# An antibody Fv against very short patch repair endonuclease

The target is very short patch repair endonuclease from Alphaproteobacteria: MRSCRSELMSRVRSKDTKIEIAVRKLAHRLGYRFRTNVAKLPGKPDVVFPRFNTALFVHGCFWHGHSCEKGRLPKTNASFWAEKIETTKIRDRRNARELEDLGWRVFELWECQLKDEAQTIDFLKTILRR

The starting Fv, with each chain numbered sequentially: VH: QVQLQESGPGLVKPSETLSLTCTVSGFSVGFSFLHWVRQAPGKGLEWLGVIYSDTYQNYNTPFTSRLTISVDTSKNQFSLKLSSVTAADTAVYYCARQEDLALAHWGQGTLVTVSS VL: EIVLTQSPDFQSVTPKEKVTITCRASQSVENDLHWYQQKPDQSPKLLIKHTSTLLSGIPSRFSGSGSGTDFTLTINSLEAEDAATYYCQQSDSDLYTFGQGTKLEIK

All structures here are modelled, and every verdict on binding is a prediction drawn from them, not a measurement.

## 1. VL D94T

VL Asp94, in CDR-L3, only grazes target Arg129. The prediction is that D94T is likely a wash. Threonine packs against Arg129 and hydrogen-bonds to the backbone of target Arg130, while Arg129 trades hydrogen bonds with the VL Ser91 and Ser93 backbones for a salt bridge with VL Asp32. Gains and losses probably cancel, and the starting Fv remains the working design.

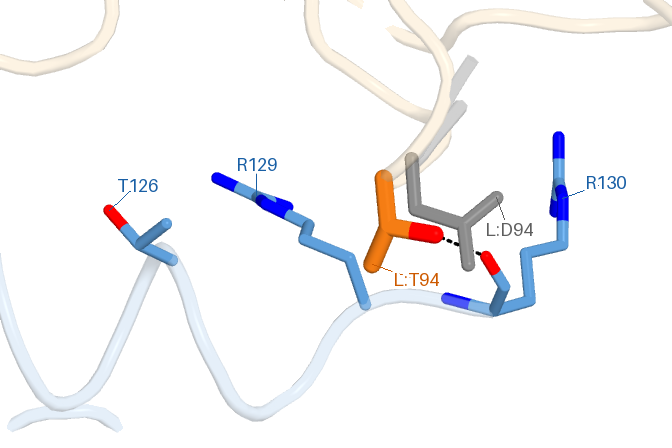
VL D94T, with the old side chain gray, the new one orange, and target Thr126, Arg129 and Arg130 blue. In every panel, a dashed line is a polar contact in that particular model; the text counts only contacts that most of the models share.

## 2. VH Y52S/Y56A with VL S91R

In CDR-H2, VH Tyr52 hydrogen-bonds to target Gln113 and rests on target Phe123, while VH Tyr56 lies against target Phe107. The VL Ser91 backbone bonds to target Arg129. In predicted binding, these mutations make the Fv far inferior to the working design. The mutant cannot be placed reliably on the target. Losing two aromatic rings is a plausible cause, but so is adding arginine near a basic loop.

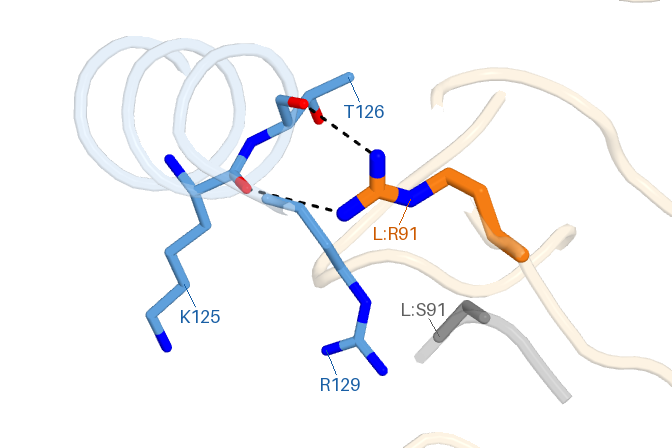
VL S91R with target Lys125, Thr126 and Arg129.

## 3. VH F31T with VL D92Y/S93K

VH Phe31, in CDR-H1, covers target Cys112 and Gln113 and makes a backbone hydrogen bond to target Gln119. VL Asp92 brushes target Arg129 and Arg130, and the VL Ser93 backbone bonds to Arg129. The computed verdict: probable improvement, so this becomes the working design.

VH Thr31 keeps only the Gln113 packing, VL Tyr92 leans on Arg130, and VL Lys93 scarcely reaches it. VH Thr55 also picks up target Glu108. A smaller residue at VH 31 may let the heavy-chain loops settle differently, though this mutant alone cannot assign credit.

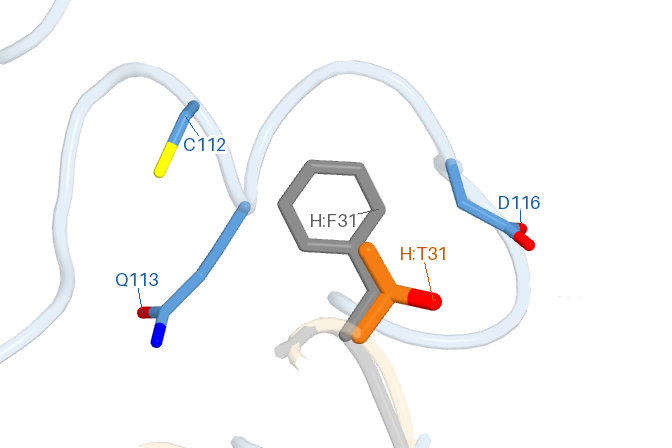
VH F31T with target Cys112, Gln113 and Asp116, the old binder laid onto the new pose.

## 4. VL Y92D

VL Tyr92, which lies against target Arg130, returns to aspartate. The mutant's modelled engagement with the target likely remains steady. Asp92 skims target Arg129 and Arg130, and VL Asp94 gains a salt bridge to Arg129. The tyrosine therefore seems unnecessary for the preceding gain, although it stays in the working design.

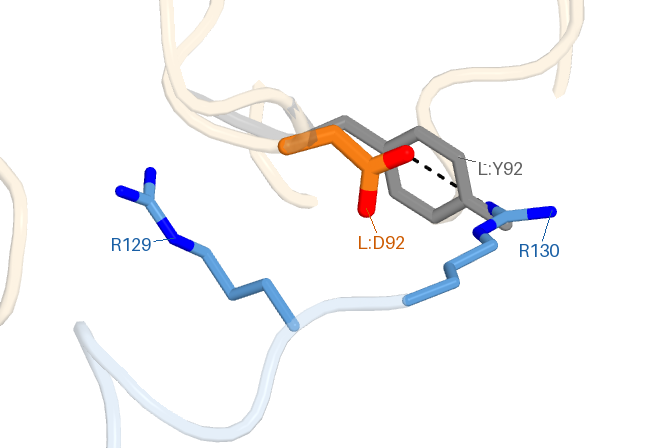
VL Y92D with target Arg129 and Arg130.

## 5. VL D32Y

VL Asp32, in CDR-L1, forms a salt bridge with target Arg130. D32Y is predicted to be a wash and is not kept. The tyrosine finds no stable partner, but VL Asp94 pairs with target Arg129, and VH Asp100 comes near the like-charged target Asp122. One light-chain carboxylate can apparently stand in for another along this basic loop.

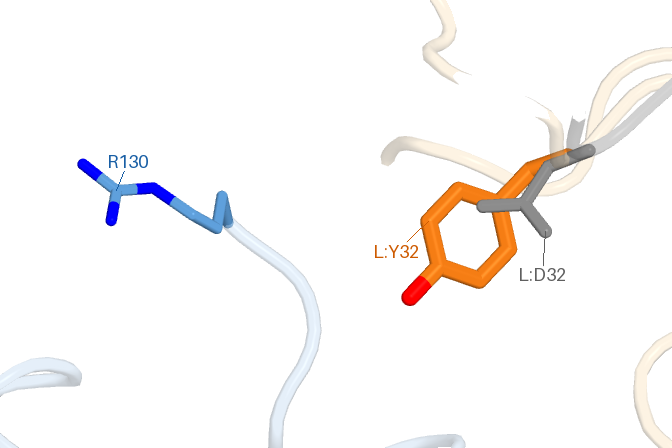
VL D32Y with target Arg130.

## 6. VH D54P

VH Asp54, in CDR-H2, has no persistent contact with the target. In terms of expected binding, D54P makes the Fv superior to the working design, and it is carried forward. Proline packs against target Trp110, the VH Ser53 backbone bonds to target Gln113, and VH Tyr56 extends onto target Thr126 and Ile127. Proline offers the indole a nonpolar surface and restricts its own backbone, so it probably both adds a contact and positions its neighbours.

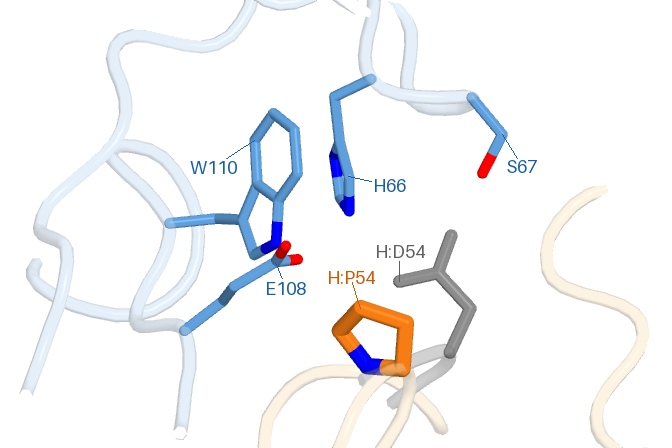
VH D54P with target His66, Ser67, Glu108 and Trp110.

## 7. VH P54H

Histidine replaces the VH proline that sits on target Trp110. The forecast for P54H: probable impairment, and a large one. His54 holds no steady contact. Target Gln113 loses its hydrogen bonds to the VH Gly30 and Ser53 backbones and bonds instead to VH Thr31 and Tyr52. A ring alone seems insufficient, which suggests that proline's compact shape and backbone constraint matter. Pro54 stays.

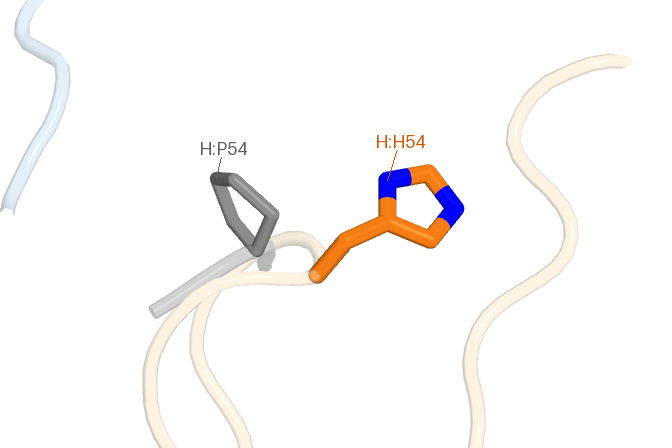
VH P54H, the old binder laid onto the new pose, with no target residue near enough to draw.

## 8. VL Y92D

With VH Pro54 in place, VL Tyr92 only brushes target Arg129 and Arg130, and it is again changed to aspartate. Engagement is predicted to hold steady, leaving the working design unchanged. Asp92 forms a salt bridge with Arg130, but such a pair may do little more than repay the cost of shedding water.

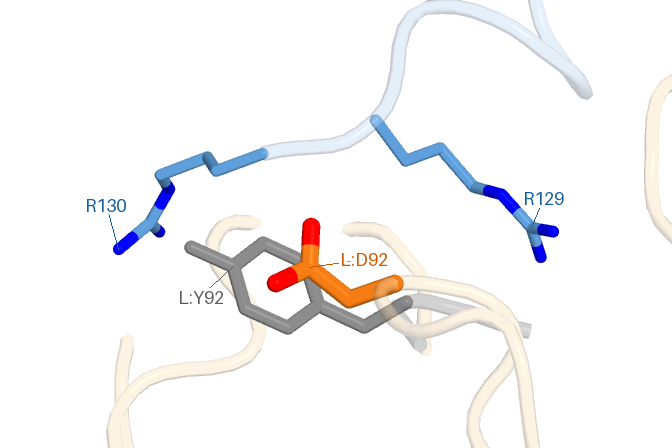
VL Y92D beside target Arg129 and Arg130.

## 9. VH S32K

VH Ser32, in CDR-H1, hydrogen-bonds to target Gln119. By the calculation, S32K is likely a setback, so serine is retained. Lysine keeps that bond, packs along Gln119 and adds a salt bridge to target Asp116. However, VH Ser53, Pro54 and Thr55 lose interactions with target Gln113, Trp110 and Glu108, respectively, although VH Tyr52 gains a bond to Gln113. Accommodating the long side chain seems to unseat CDR-H2.

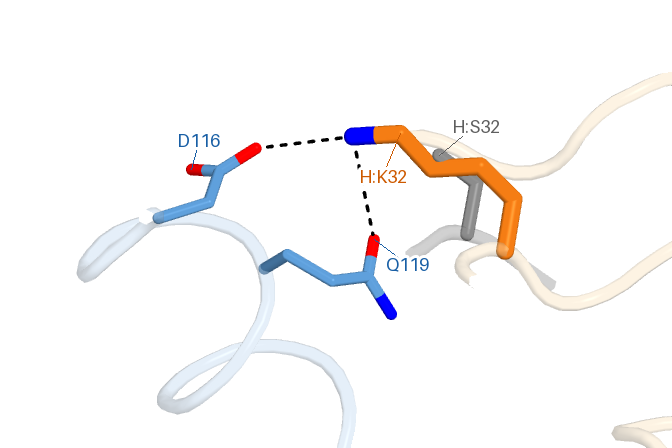
VH S32K with target Asp116 and Gln119.

## 10. VH F33L

VH Phe33, in CDR-H1, rests on Phe123 and Thr126 of a target helix. For modelled binding, F33L presumably puts the Fv ahead of the working design, which it replaces. Leucine packs against target Asp122 and Phe123, and its backbone bonds to target Gln119. VH Tyr52 now reaches target Leu109, and VH Thr55 engages target Gln113 and Phe123.

Some polar contacts go, including those from VH Tyr56 and VL Asp94 to target Arg129. The smaller hydrophobe probably lets CDR-H1 and CDR-H2 fit more closely around Phe123.

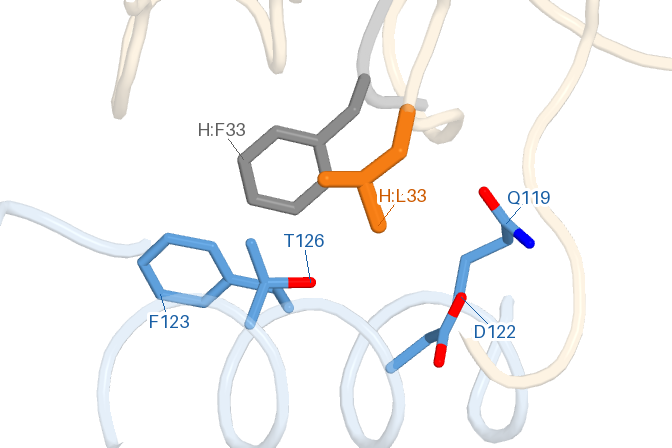
VH F33L with target Gln119, Asp122, Phe123 and Thr126.

## 11. VH L33Q/P54L/E99H

VH Leu33 contacts target Gln119, Asp122 and Phe123, and VH Pro54 sits on target Trp110. VH Glu99, in CDR-H3, grazes Gln119 and Asp122. The predicted effect: probable impairment, so none is kept.

Gln33 retains the backbone bond to Gln119 but leaves Asp122 and Phe123 for target Thr126. Leu54 hardly meets Trp110, His99 remains peripheral, and VH Ser53 loses its bond to target Gln113. Poorer packing on the two target aromatics is a reasonable explanation, though the mutations cannot be separated.

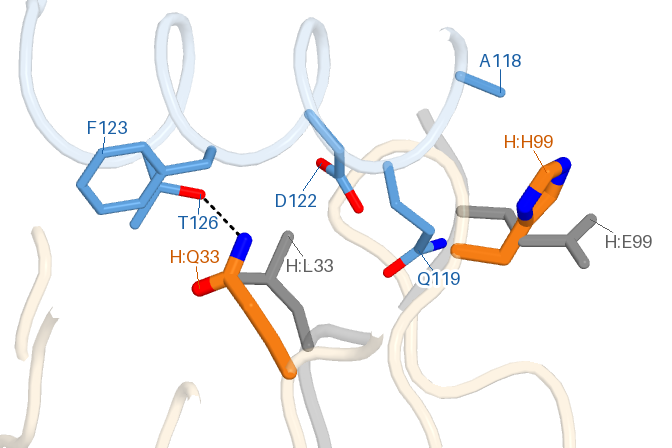
VH L33Q/E99H with target Ala118, Gln119, Asp122, Phe123 and Thr126.

## 12. VL S91A

VL Ser91 now makes only glancing contact with target Arg129. The S91A mutant's computed engagement likely stays level. Alanine touches Arg129 just as lightly, suggesting that the hydroxyl contributes little. The working design keeps serine.

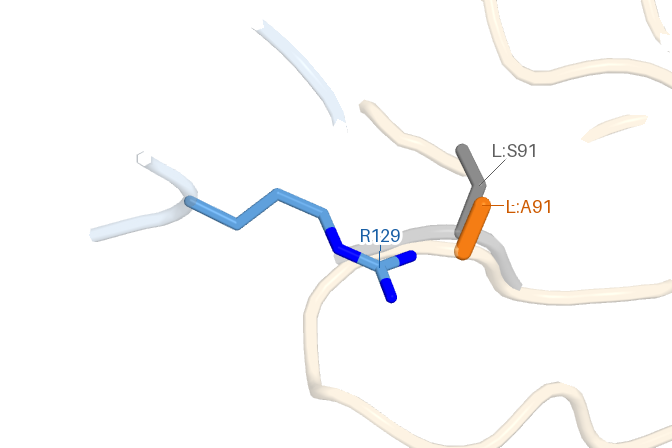
VL S91A with target Arg129.

## 13. VH L33M/Y56S with VL D32S

VH Leu33 lies against target Asp122 and Phe123, VH Tyr56 spans target Phe107, Phe123, Thr126 and Ile127, and VL Asp32 pairs with target Arg129. The combination is expected to be a major setback and is dropped.

Met33 still packs against the helix but lacks the backbone bond to target Gln119. Ser56 barely reaches Phe107, VL Ser32 has no stable partner, and VH Tyr52 shifts from target Leu109 and Gln113 to Phe107 and Thr126. Since removing VL Asp32 was tolerated in mutant 5, the lost Tyr56 ring is the leading suspect, although methionine may contribute.

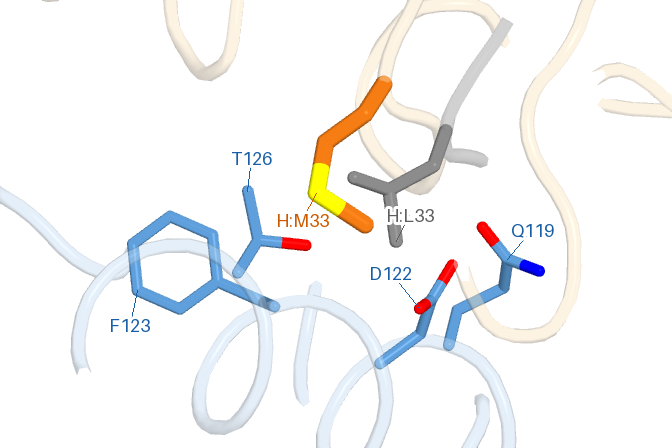
VH L33M with target Gln119, Asp122, Phe123 and Thr126.

## 14. VH T31F

VH Thr31, packed against target Gln113, reverts to phenylalanine. Engagement is predicted to fade, so threonine stays. The ring touches target Cys112, Gln113 and Lys115, but VH Leu101 loses its packing on target Thr126. Bulk here may tilt the Fv away from the helix. This single mutation supports a role for F31T in the gain of mutant 3.

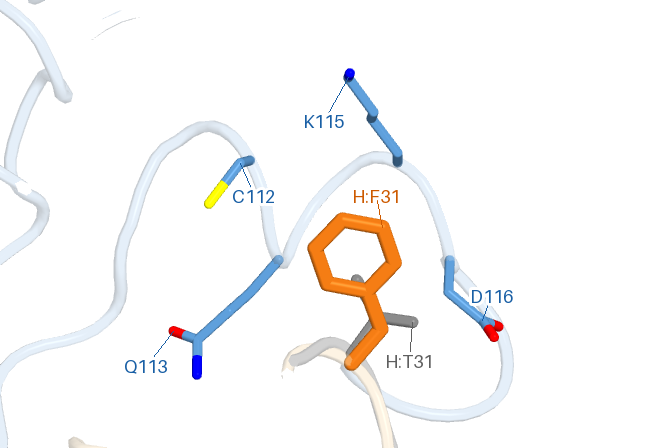
VH T31F with target Cys112, Gln113, Lys115 and Asp116.

## 15. VH T55F/Y56I with VL K93Y

VH Thr55 hydrogen-bonds to target Gln113 and the target Glu108 backbone, and packs against target Glu108 and Phe123. VH Tyr56 covers target Phe107, Phe123, Thr126 and Ile127, while VL Lys93 grazes target Arg129. In predicted binding, this mutant falls far below the working design and is set aside.

Phe55 lies on Glu108 and target Trp110 but makes neither hydrogen bond, Ile56 loses Thr126, and VL Tyr93 stays marginal. The CDR-H2 changes are the likelier cause, suggesting that hydrophobicity alone cannot replace a well-placed hydroxyl and a broad ring.

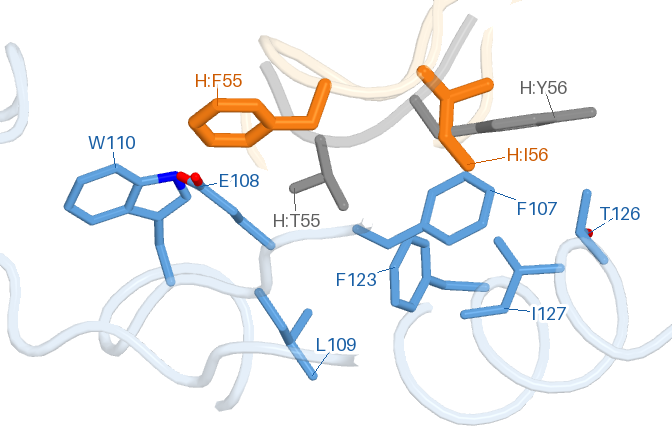
VH T55F/Y56I with target Phe107, Glu108, Leu109, Trp110, Phe123, Thr126 and Ile127.

## The final design and what the target wants

The best design carries VH F31T/F33L/D54P and VL D92Y/S93K. Its interface is confidently modelled, and it is predicted to bind far better than the start.

Its sequence is: VH: QVQLQESGPGLVKPSETLSLTCTVSGFSVGTSLLHWVRQAPGKGLEWLGVIYSPTYQNYNTPFTSRLTISVDTSKNQFSLKLSSVTAADTAVYYCARQEDLALAHWGQGTLVTVSS VL: EIVLTQSPDFQSVTPKEKVTITCRASQSVENDLHWYQQKPDQSPKLLIKHTSTLLSGIPSRFSGSGSGTDFTLTINSLEAEDAATYYCQQSYKDLYTFGQGTKLEIK

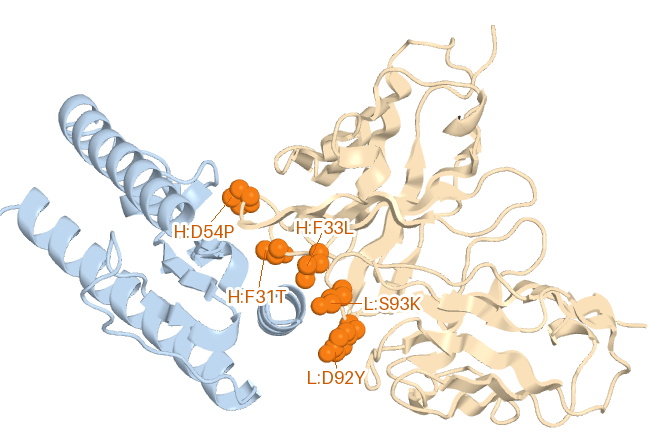
The final complex, with the target pale blue, the binder pale orange, and side chains that differ from the start as orange spheres.

The predictions favor an interface carried by the heavy chain. In CDR-H2, that means proline at VH 54 against target Trp110 and, on the evidence of combined mutations only, threonine at VH 55 and tyrosines at VH 52 and 56 around target Phe107, Gln113 and Phe123. In CDR-H1 they favor modest side chains: threonine at VH 31, serine at 32 and leucine at 33.

CDR-H3 holds the helical side, with VH Arg97 paired to target Asp116, VH Gln98 bonded to target Asp122 and Thr126, and VH Asp100 and Leu101 on target Lys125, though none of these was varied. VL Glu30 and Asp32 complement target Arg130 and Arg129, but single light-chain mutations make little predicted difference.

The predictions disfavor bulk at VH 31 and 32, the stripping of CDR-H2's aromatic rings, and new local contacts gained at the expense of that loop's seating.